Our target was a Rha family transcriptional regulator from Bacillales, or possibly one domain of it.

Target sequence: MNNLAVLDKNNTLNSREVAEMVEKRHSDLLRDIETYIRYINQNAKLRSDDFFSESTYQAGTGKDYKCYEITKMGCEMIANKLTGAKGIQFTALFVQKFNKLEAKEMQTFYIPGTYAEALTLATETS

The starting design was a helical minibinder of 93 residues: SEKKKQAKKDNREMIEEKKRQEEEDEKREKEIREAGGGVEEKMQKFEKQRALRDIKRDMRFMKKLLKTGVGTQETFDGLMNYYKSKYAAAEAQ

Predicted starting complex, target first:
């Protein structure tokens, strides 16, 4: 058994990467996210940090600029607001990325034992 | 060329279908609120049916994108599993 529920809570995509995936300027995506946060906050049963967490990054001049860490739920909200095929295309990309992140976390938990076990099994089966 | 032309046509049809369904949903929602009597229960049932319809619509469109060469089979297998999981969760509500 593994801890898939725990792994899902920690995985995010940075808003700069998401902006590239949806083909928007990062500043335009930030404005959209801030609008979504306002809508989320209007519902007492929802928490905006389950979708978006504010963060910062440094650019070439060393200044701090705003970004967001975006959960799978945040990506789903963004995808629902895209028109036409863009929503489906973005969903394919973020599903792929989150699946890879979940796989890496499983590898981290098992790499010392699992890798050694695989090497032992391969040498014994000949 | 032929696949690009088909992809543009499929994209337009997707946008038009989604717009028609949104207009239909607005009318149905208004009817439920104006009719009264069990509004909350009727709205919950309507929202569930809408969610199931939308997931199936997106799955159909995903299959059309695959035929036009967008993405790989592995990518769409992962997306199909994602939509199947969302459908099961919505159905169980």
């Amino acid at each position: 058994m593994n801890n898939l529920a725990v792994l899902d809570k920690n995985n995010t995509l940075n808003s700069r990467e998401v902006a590239e995936m949806v083909e928007k300027r990062h500043s335009d995506l930030l404005r959209d996210i801030e609008t979504y946060i306002r809508y989320i906050n209007q519902n007492a049963k929802l928490r905006s940090d389950d979708f978006f967490s504010e963060s910062t990054y440094q650019a070439g001049t060393g200044k701090d600029y705003k970004c967001y860490e975006i959960t799978k739920m945040g990506c789903e909200m963004i995808a629902n607001k895209l028109t036409g095929a863009k929503g489906i295309q973005f969903t394919a990309l973020f599903v792929q990325k989150f699946n890879k992140l979940e796989a890496k976390e499983m590898q981290t938990f098992y790499i010392p034992g699992t890798y050694a076990e695989a090497l032992t099994l391969a040498t014994e089966t000949s | 060329s032929e696949k690009k032309k088909q992809a543009k046509k499929d994209n337009r049809e997707m946008i038009e279908e989604k717009k028609r369904q949104e207009e239909e949903d607005e009318k149905r929602e208004k009817e439920i609120r104006e009719a009264g009597g069990g509004v909350e229960e009727k709205m919950q049932k309507f929202e569930k049916q809408r969610a199931l319809r939308d997931i199936k619509r997106d799955m159909r469109f995903m299959k059309k994108l695959l035929k036009t060469g967008v993405g790989t089979q592995e990518t769409f297998d992962g997306l199909m599993n994602y939509y199947k999981s969302k459908y099961a969760a919505a159905e169980a509500q």

The site was mostly helical. It ran from the target's Glu76, through a loop containing Gly84, to a largely nonpolar helix face formed by Ala85, Ile88, Thr91, Ala92 and Val95. The binder's first helix lay by Gly84 and Ala85, its second against Ala85 and Ile88, and its third across the rest.

All the structures and binding outcomes here were computed, and none was measured in an experiment. Each variant was made from the best design so far, which we will call the incumbent, and compared with it.

## Variant 1: Y83W

Y83W, in the binder's third helix, weakened the modelled interaction. The tyrosine had only grazed the target's Ile88 and Thr91, and with tryptophan the binder could not be placed reliably. The larger ring may have lacked room.

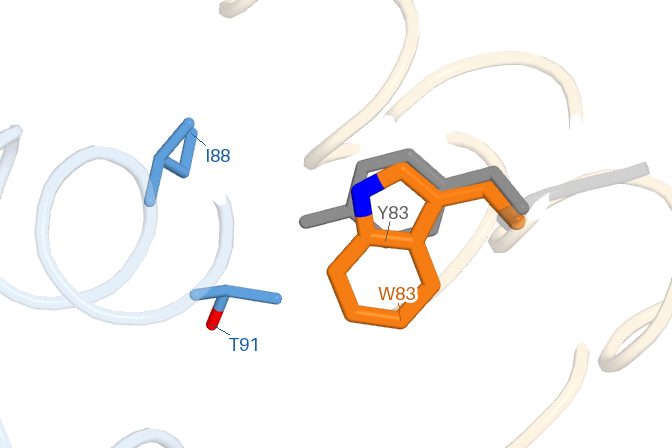
Y83W beside target Ile88 and Thr91, with the old side chain in gray, the new one in orange and target residues in blue. The close-ups each come from a single predicted structure, whose polar contacts are dashed; the text counts only contacts that most of the models share.

## Variant 2: D58S

With D58S, in the second helix, the modelled interaction got weaker. The aspartate had lightly touched the target's Ile88, while the serine variant had no dependable pose. So faint a contact did little to explain the loss.

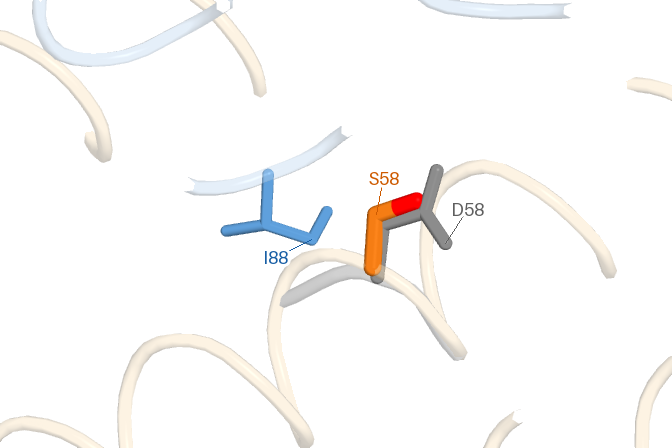
D58S laid onto the earlier design's pose, near target Ile88.

## Variant 3: N11L

In the first helix, N11L made the modelled interaction weaker. The asparagine had formed a hydrogen bond to the backbone of the target's Ala85. A leucine side chain cannot do that, which may have mattered, though the variant's placement was too uncertain to tell.

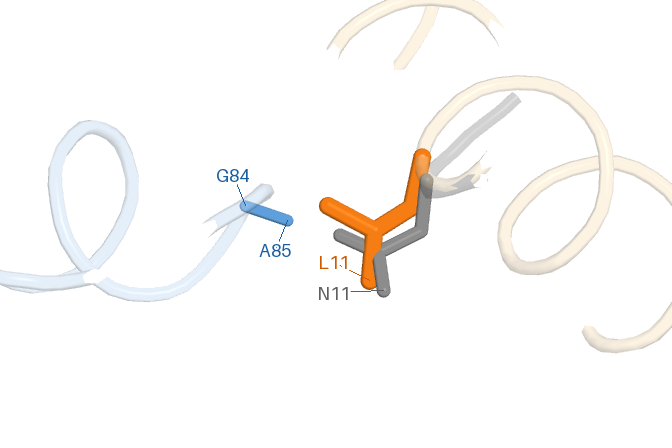
N11L overlaid on the earlier pose, with target Gly84 and Ala85.

## Variant 4: D58K

D58K reversed a charge in the second helix, and the modelled interaction weakened. Where aspartate had brushed the target's Ile88, lysine gave no trustworthy arrangement. Both serine and lysine removed a negative charge, so perhaps that charge was useful here.

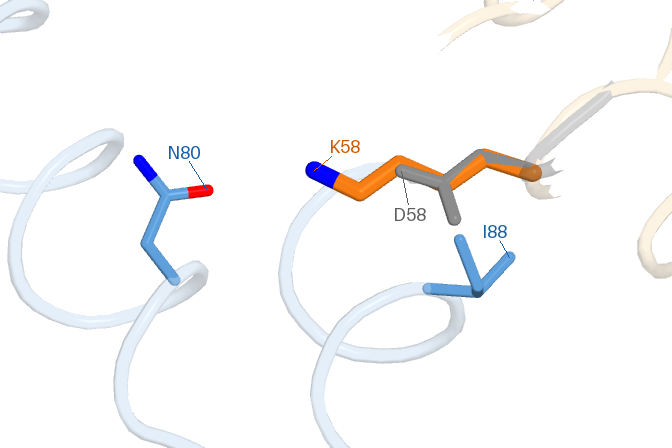
D58K on the earlier pose, beside target Asn80 and Ile88.

## Variant 5: N11Q

Lengthening a first-helix amide with N11Q gave a weaker modelled interaction. Glutamine could in principle have kept the hydrogen bond to the target's Ala85 backbone, but no reliable complex emerged to show whether it did.

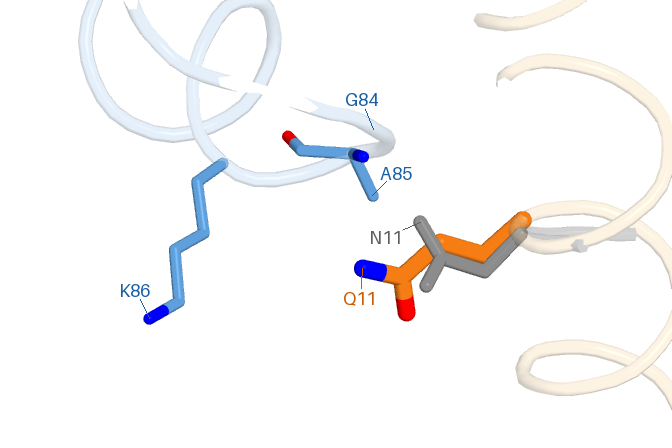
N11Q superimposed on the earlier pose, with target Gly84, Ala85 and Lys86.

## Variant 6: K86Y

The modelled interaction grew weaker with K86Y, in the third helix. The lysine had just reached the target's Glu76, and the tyrosine variant's position was uncertain. Opposite charges attract even without close packing, so the mutation may have cost an electrostatic pull.

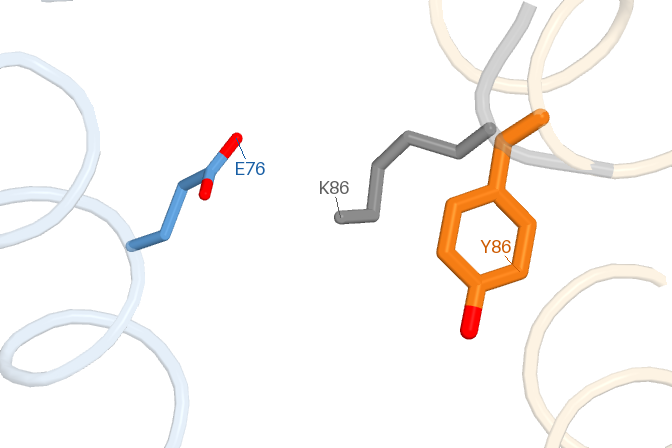
K86Y laid onto the earlier pose, next to target Glu76.

## Variant 7: M14F

M14F put a ring on the first helix and weakened the modelled interaction. Methionine had rested against the target's Gly84, whereas phenylalanine yielded no convincing pose. Glycine leaves the backbone exposed, and a flexible chain may have fitted that surface better. The starting design was still the incumbent.

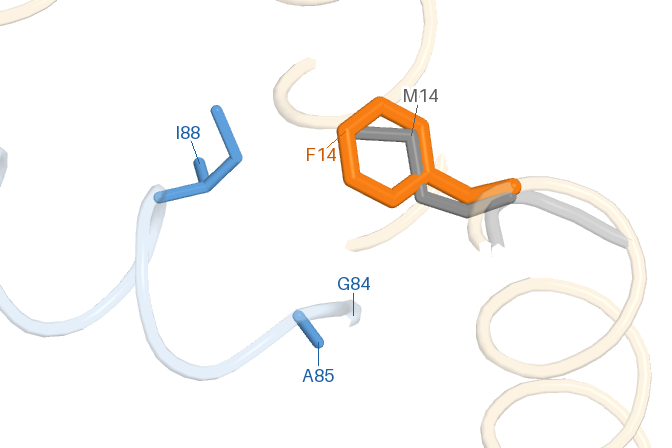
M14F on the earlier pose, with target Gly84, Ala85 and Ile88.

## Variant 8: G71I

G71I, in the loop between the second and third helices, made the modelled interaction much stronger. Neither glycine nor isoleucine held a steady contact with the target, but the binder's pose shifted. Its Phe61 now packed against the target's Gly84, and its Met62 and Tyr83 against the target's Ile88, while its Met14 left Gly84.

How might a residue act from outside the interface? Glycine permits many backbone shapes and branched isoleucine far fewer, so a more restricted loop may have repositioned the helices. This variant became the incumbent.

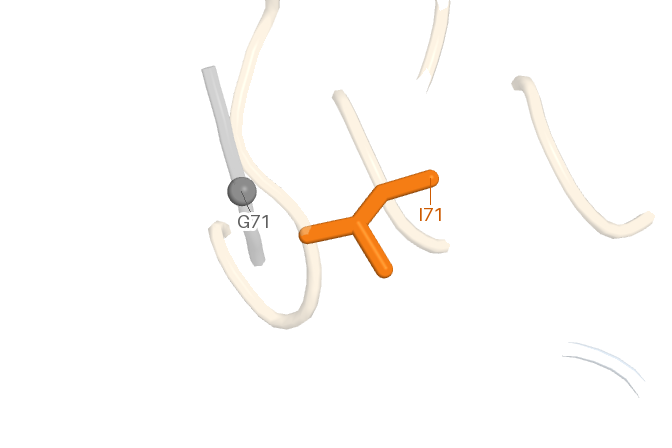
G71I with the old binder laid onto the new pose, and no target residue near enough to draw.

## Variant 9: L65W

Enlarging a second-helix side chain with L65W left the modelled interaction weaker. Tryptophan lay against the target's Ala85 and Ile88, just as leucine had. However, the binder's Phe61 lost its packing with both of those and with target Gly84, while the binder's Met14 gained Gly84 and Ile88. The bulky ring plausibly crowded its neighbour one turn away.

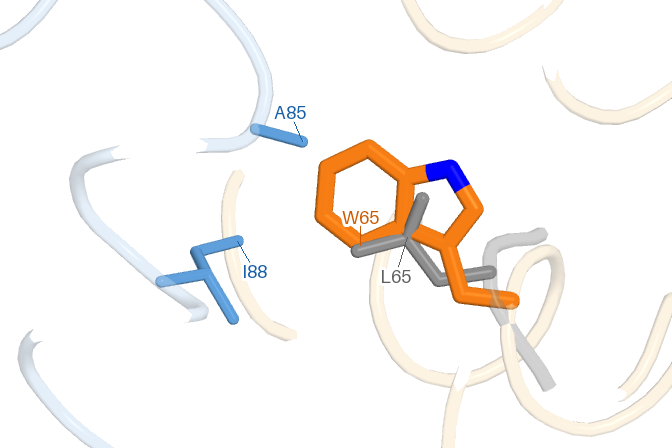
L65W with target Ala85 and Ile88.

## Variant 10: K86M

After K86M, in the third helix, the modelled interaction was far weaker. Methionine skimmed the target's Glu76 much as lysine had, and the binder's Tyr83 came away from the target's Ile88. Methionine is roughly lysine's shape without the charge, so this result, together with K86Y, suggested that the positive charge mattered.

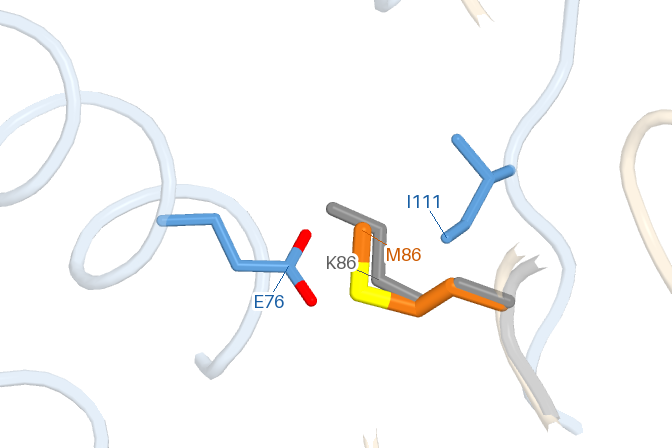
K86M with the old binder laid onto the new pose, near target Glu76 and Ile111.

## Variant 11: F61S

F61S took a ring off the second helix, and the modelled interaction got stronger. Phenylalanine had covered the target's Gly84, Ala85 and Ile88, while serine scarcely reached Ile88. The binder's Met14 returned to Gly84, although its Asp58 and Tyr83 stopped packing against Ile88.

Notice that giving up contacts did not hurt here. The ring may have competed with Met14 for the target's loop, though restoring that methionine contact had not been enough in L65W. F61S was carried forward alongside G71I.

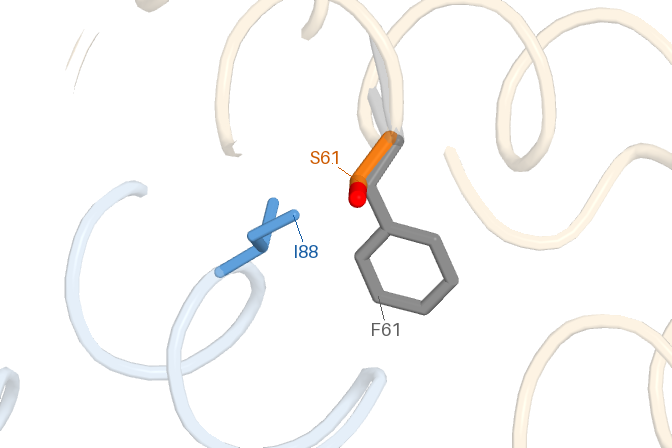
F61S beside target Ile88, with the old binder overlaid on the new pose.

## Variant 12: N11Q

Tried on this incumbent, the first-helix mutation N11Q weakened the modelled interaction sharply. Both asparagine and glutamine hydrogen-bonded to the backbone of the target's Ala85, so the contacts did not explain the drop. Keeping that bond was evidently not sufficient.

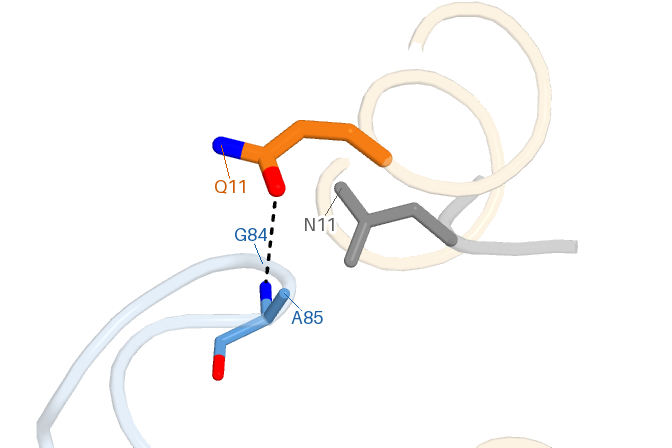
N11Q next to target Gly84 and Ala85.

## Variant 13: R50K

R50K, in the second helix, left the modelled interaction about the same. Arginine had made a hydrogen bond to the target's Thr123 and a salt bridge with its Glu124, and lysine kept no lasting contact. These links outside the main site apparently contributed little. The incumbent kept its arginine.

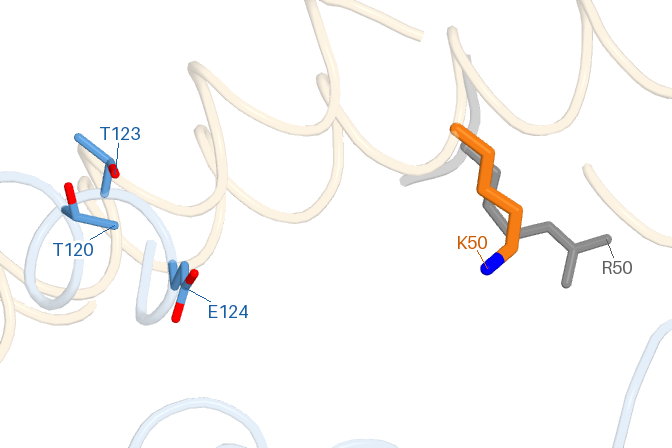
R50K with target Thr120, Thr123 and Glu124.

## Variant 14: E47Q

The modelled interaction hardly changed with E47Q, which removed a second-helix charge. Glutamate had leaned on the target's Thr120, whereas glutamine found no consistent partner. That outlying contact also seemed dispensable, and the mutation was not kept.

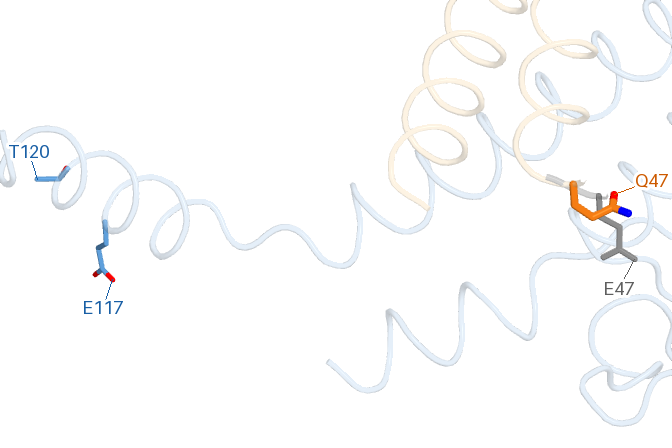
E47Q near target Glu117 and Thr120.

## Variant 15: N11E

N11E added a negative charge to the first helix, and the modelled interaction held roughly level. Glutamate preserved the hydrogen bond to the target's Ala85 backbone and also packed against its Gly84. Since glutamate is as long as glutamine, length alone could not account for the N11Q results. Asparagine stayed in the incumbent.

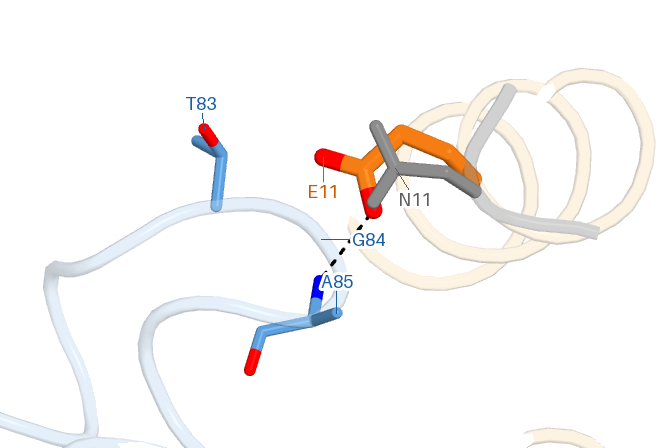
N11E beside target Thr83, Gly84 and Ala85.

## Variant 16: M62A

Trimming a second-helix side chain with M62A strengthened the modelled interaction. Methionine had packed against the target's Ile88, and alanine made only glancing contact, but the binder's Asp58 and Ser61 now settled onto that same isoleucine. Less bulk may have let the helix seat more closely around this protruding side chain. The variant became the incumbent.

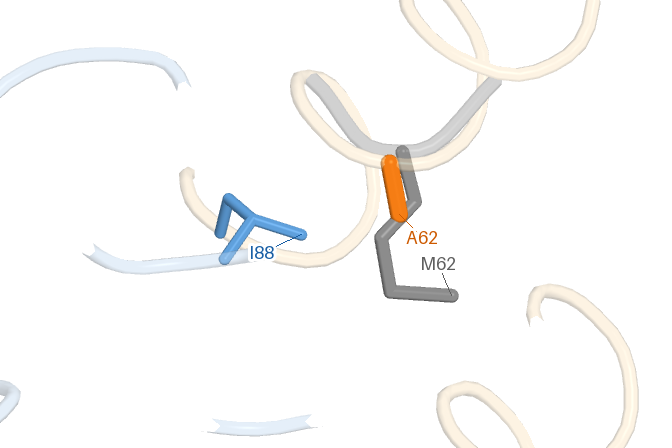
M62A next to target Ile88.

## Variant 17: R50W

R50W, in the second helix, made no real difference to the modelled interaction. In this incumbent the arginine had no persistent contact with the target, and neither did tryptophan. The large ring seemingly had nothing to pack against, and it was not adopted.

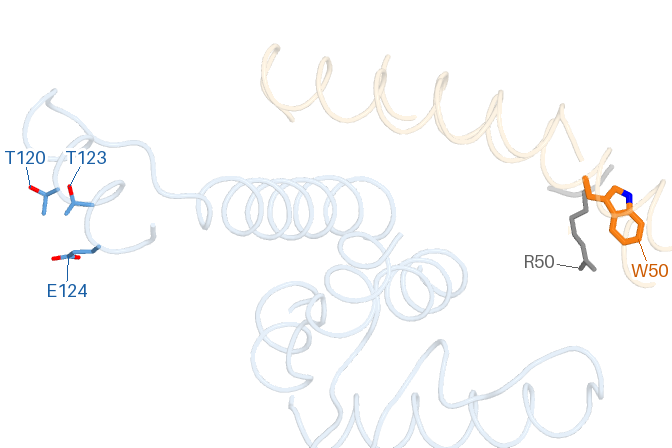
R50W with target Thr120, Thr123 and Glu124.

## Variant 18: Q44D

With Q44D, early in the second helix, the modelled interaction was essentially unchanged. Neither glutamine nor aspartate engaged the target steadily, so the new charge formed no lasting pair with the target's nearby Lys45. The incumbent stood.

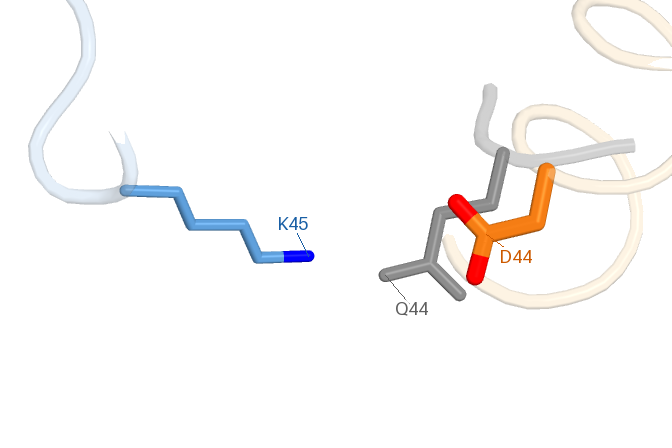
Q44D near target Lys45.

## What the predictions favored

The best design overall carried G71I, F61S and M62A, and its modelled interaction was much stronger than that of the start, with a confidently predicted interface.

Final sequence: SEKKKQAKKDNREMIEEKKRQEEEDEKREKEIREAGGGVEEKMQKFEKQRALRDIKRDMRSAKKLLKTGVITQETFDGLMNYYKSKYAAAEAQ

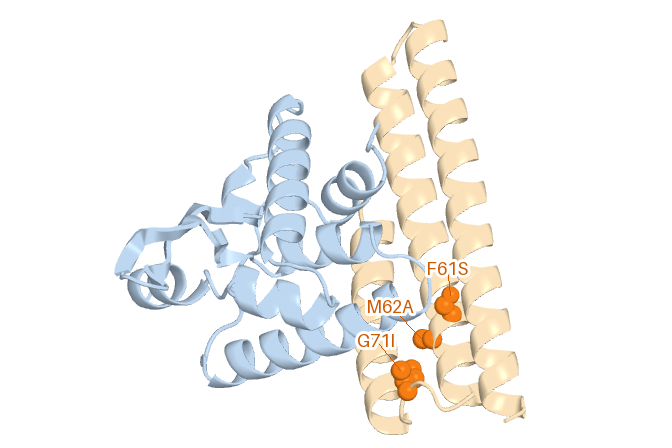
The whole final complex, with the target in pale blue, the binder in pale orange and the side chains that differ from the start as orange spheres.

So what did this target want? At its loop, the predictions favored side chains suited to exposed backbone. The binder's Asn11 hydrogen-bonded to the backbone of target Ala85, and its Lys18 to that of target Asn80 and Leu82. The binder's Met14 and Ile15 covered target Gly84 and Thr83, respectively.

Around the target's Ile88, they favored modest bulk on the binder: Asp58, small residues at 61 and 62, and Leu65. Away from the interface, isoleucine was preferred to glycine at loop position 71.

On the binder's third helix, Leu79 covered target Thr91 and Ala92, and Tyr83 also met Thr91. The binder's Tyr82 hydrogen-bonded to target Glu76 while packing against it and the target's Lys72, Thr91, Phe94 and Val95. Leu79 and Tyr82 were never varied, so their importance was inferred from contacts alone, as was that of the binder's Ile15, its Lys18 and its Glu40, which formed a salt bridge with target Lys45.

The binder substitutions tried at 44, 47 and 50 made little difference, and glutamate was tolerated at 11. The predictions favored keeping the positive charge at 86, and avoiding leucine or glutamine at 11, serine or lysine at 58, phenylalanine at 14, and tryptophan at 65 or 83.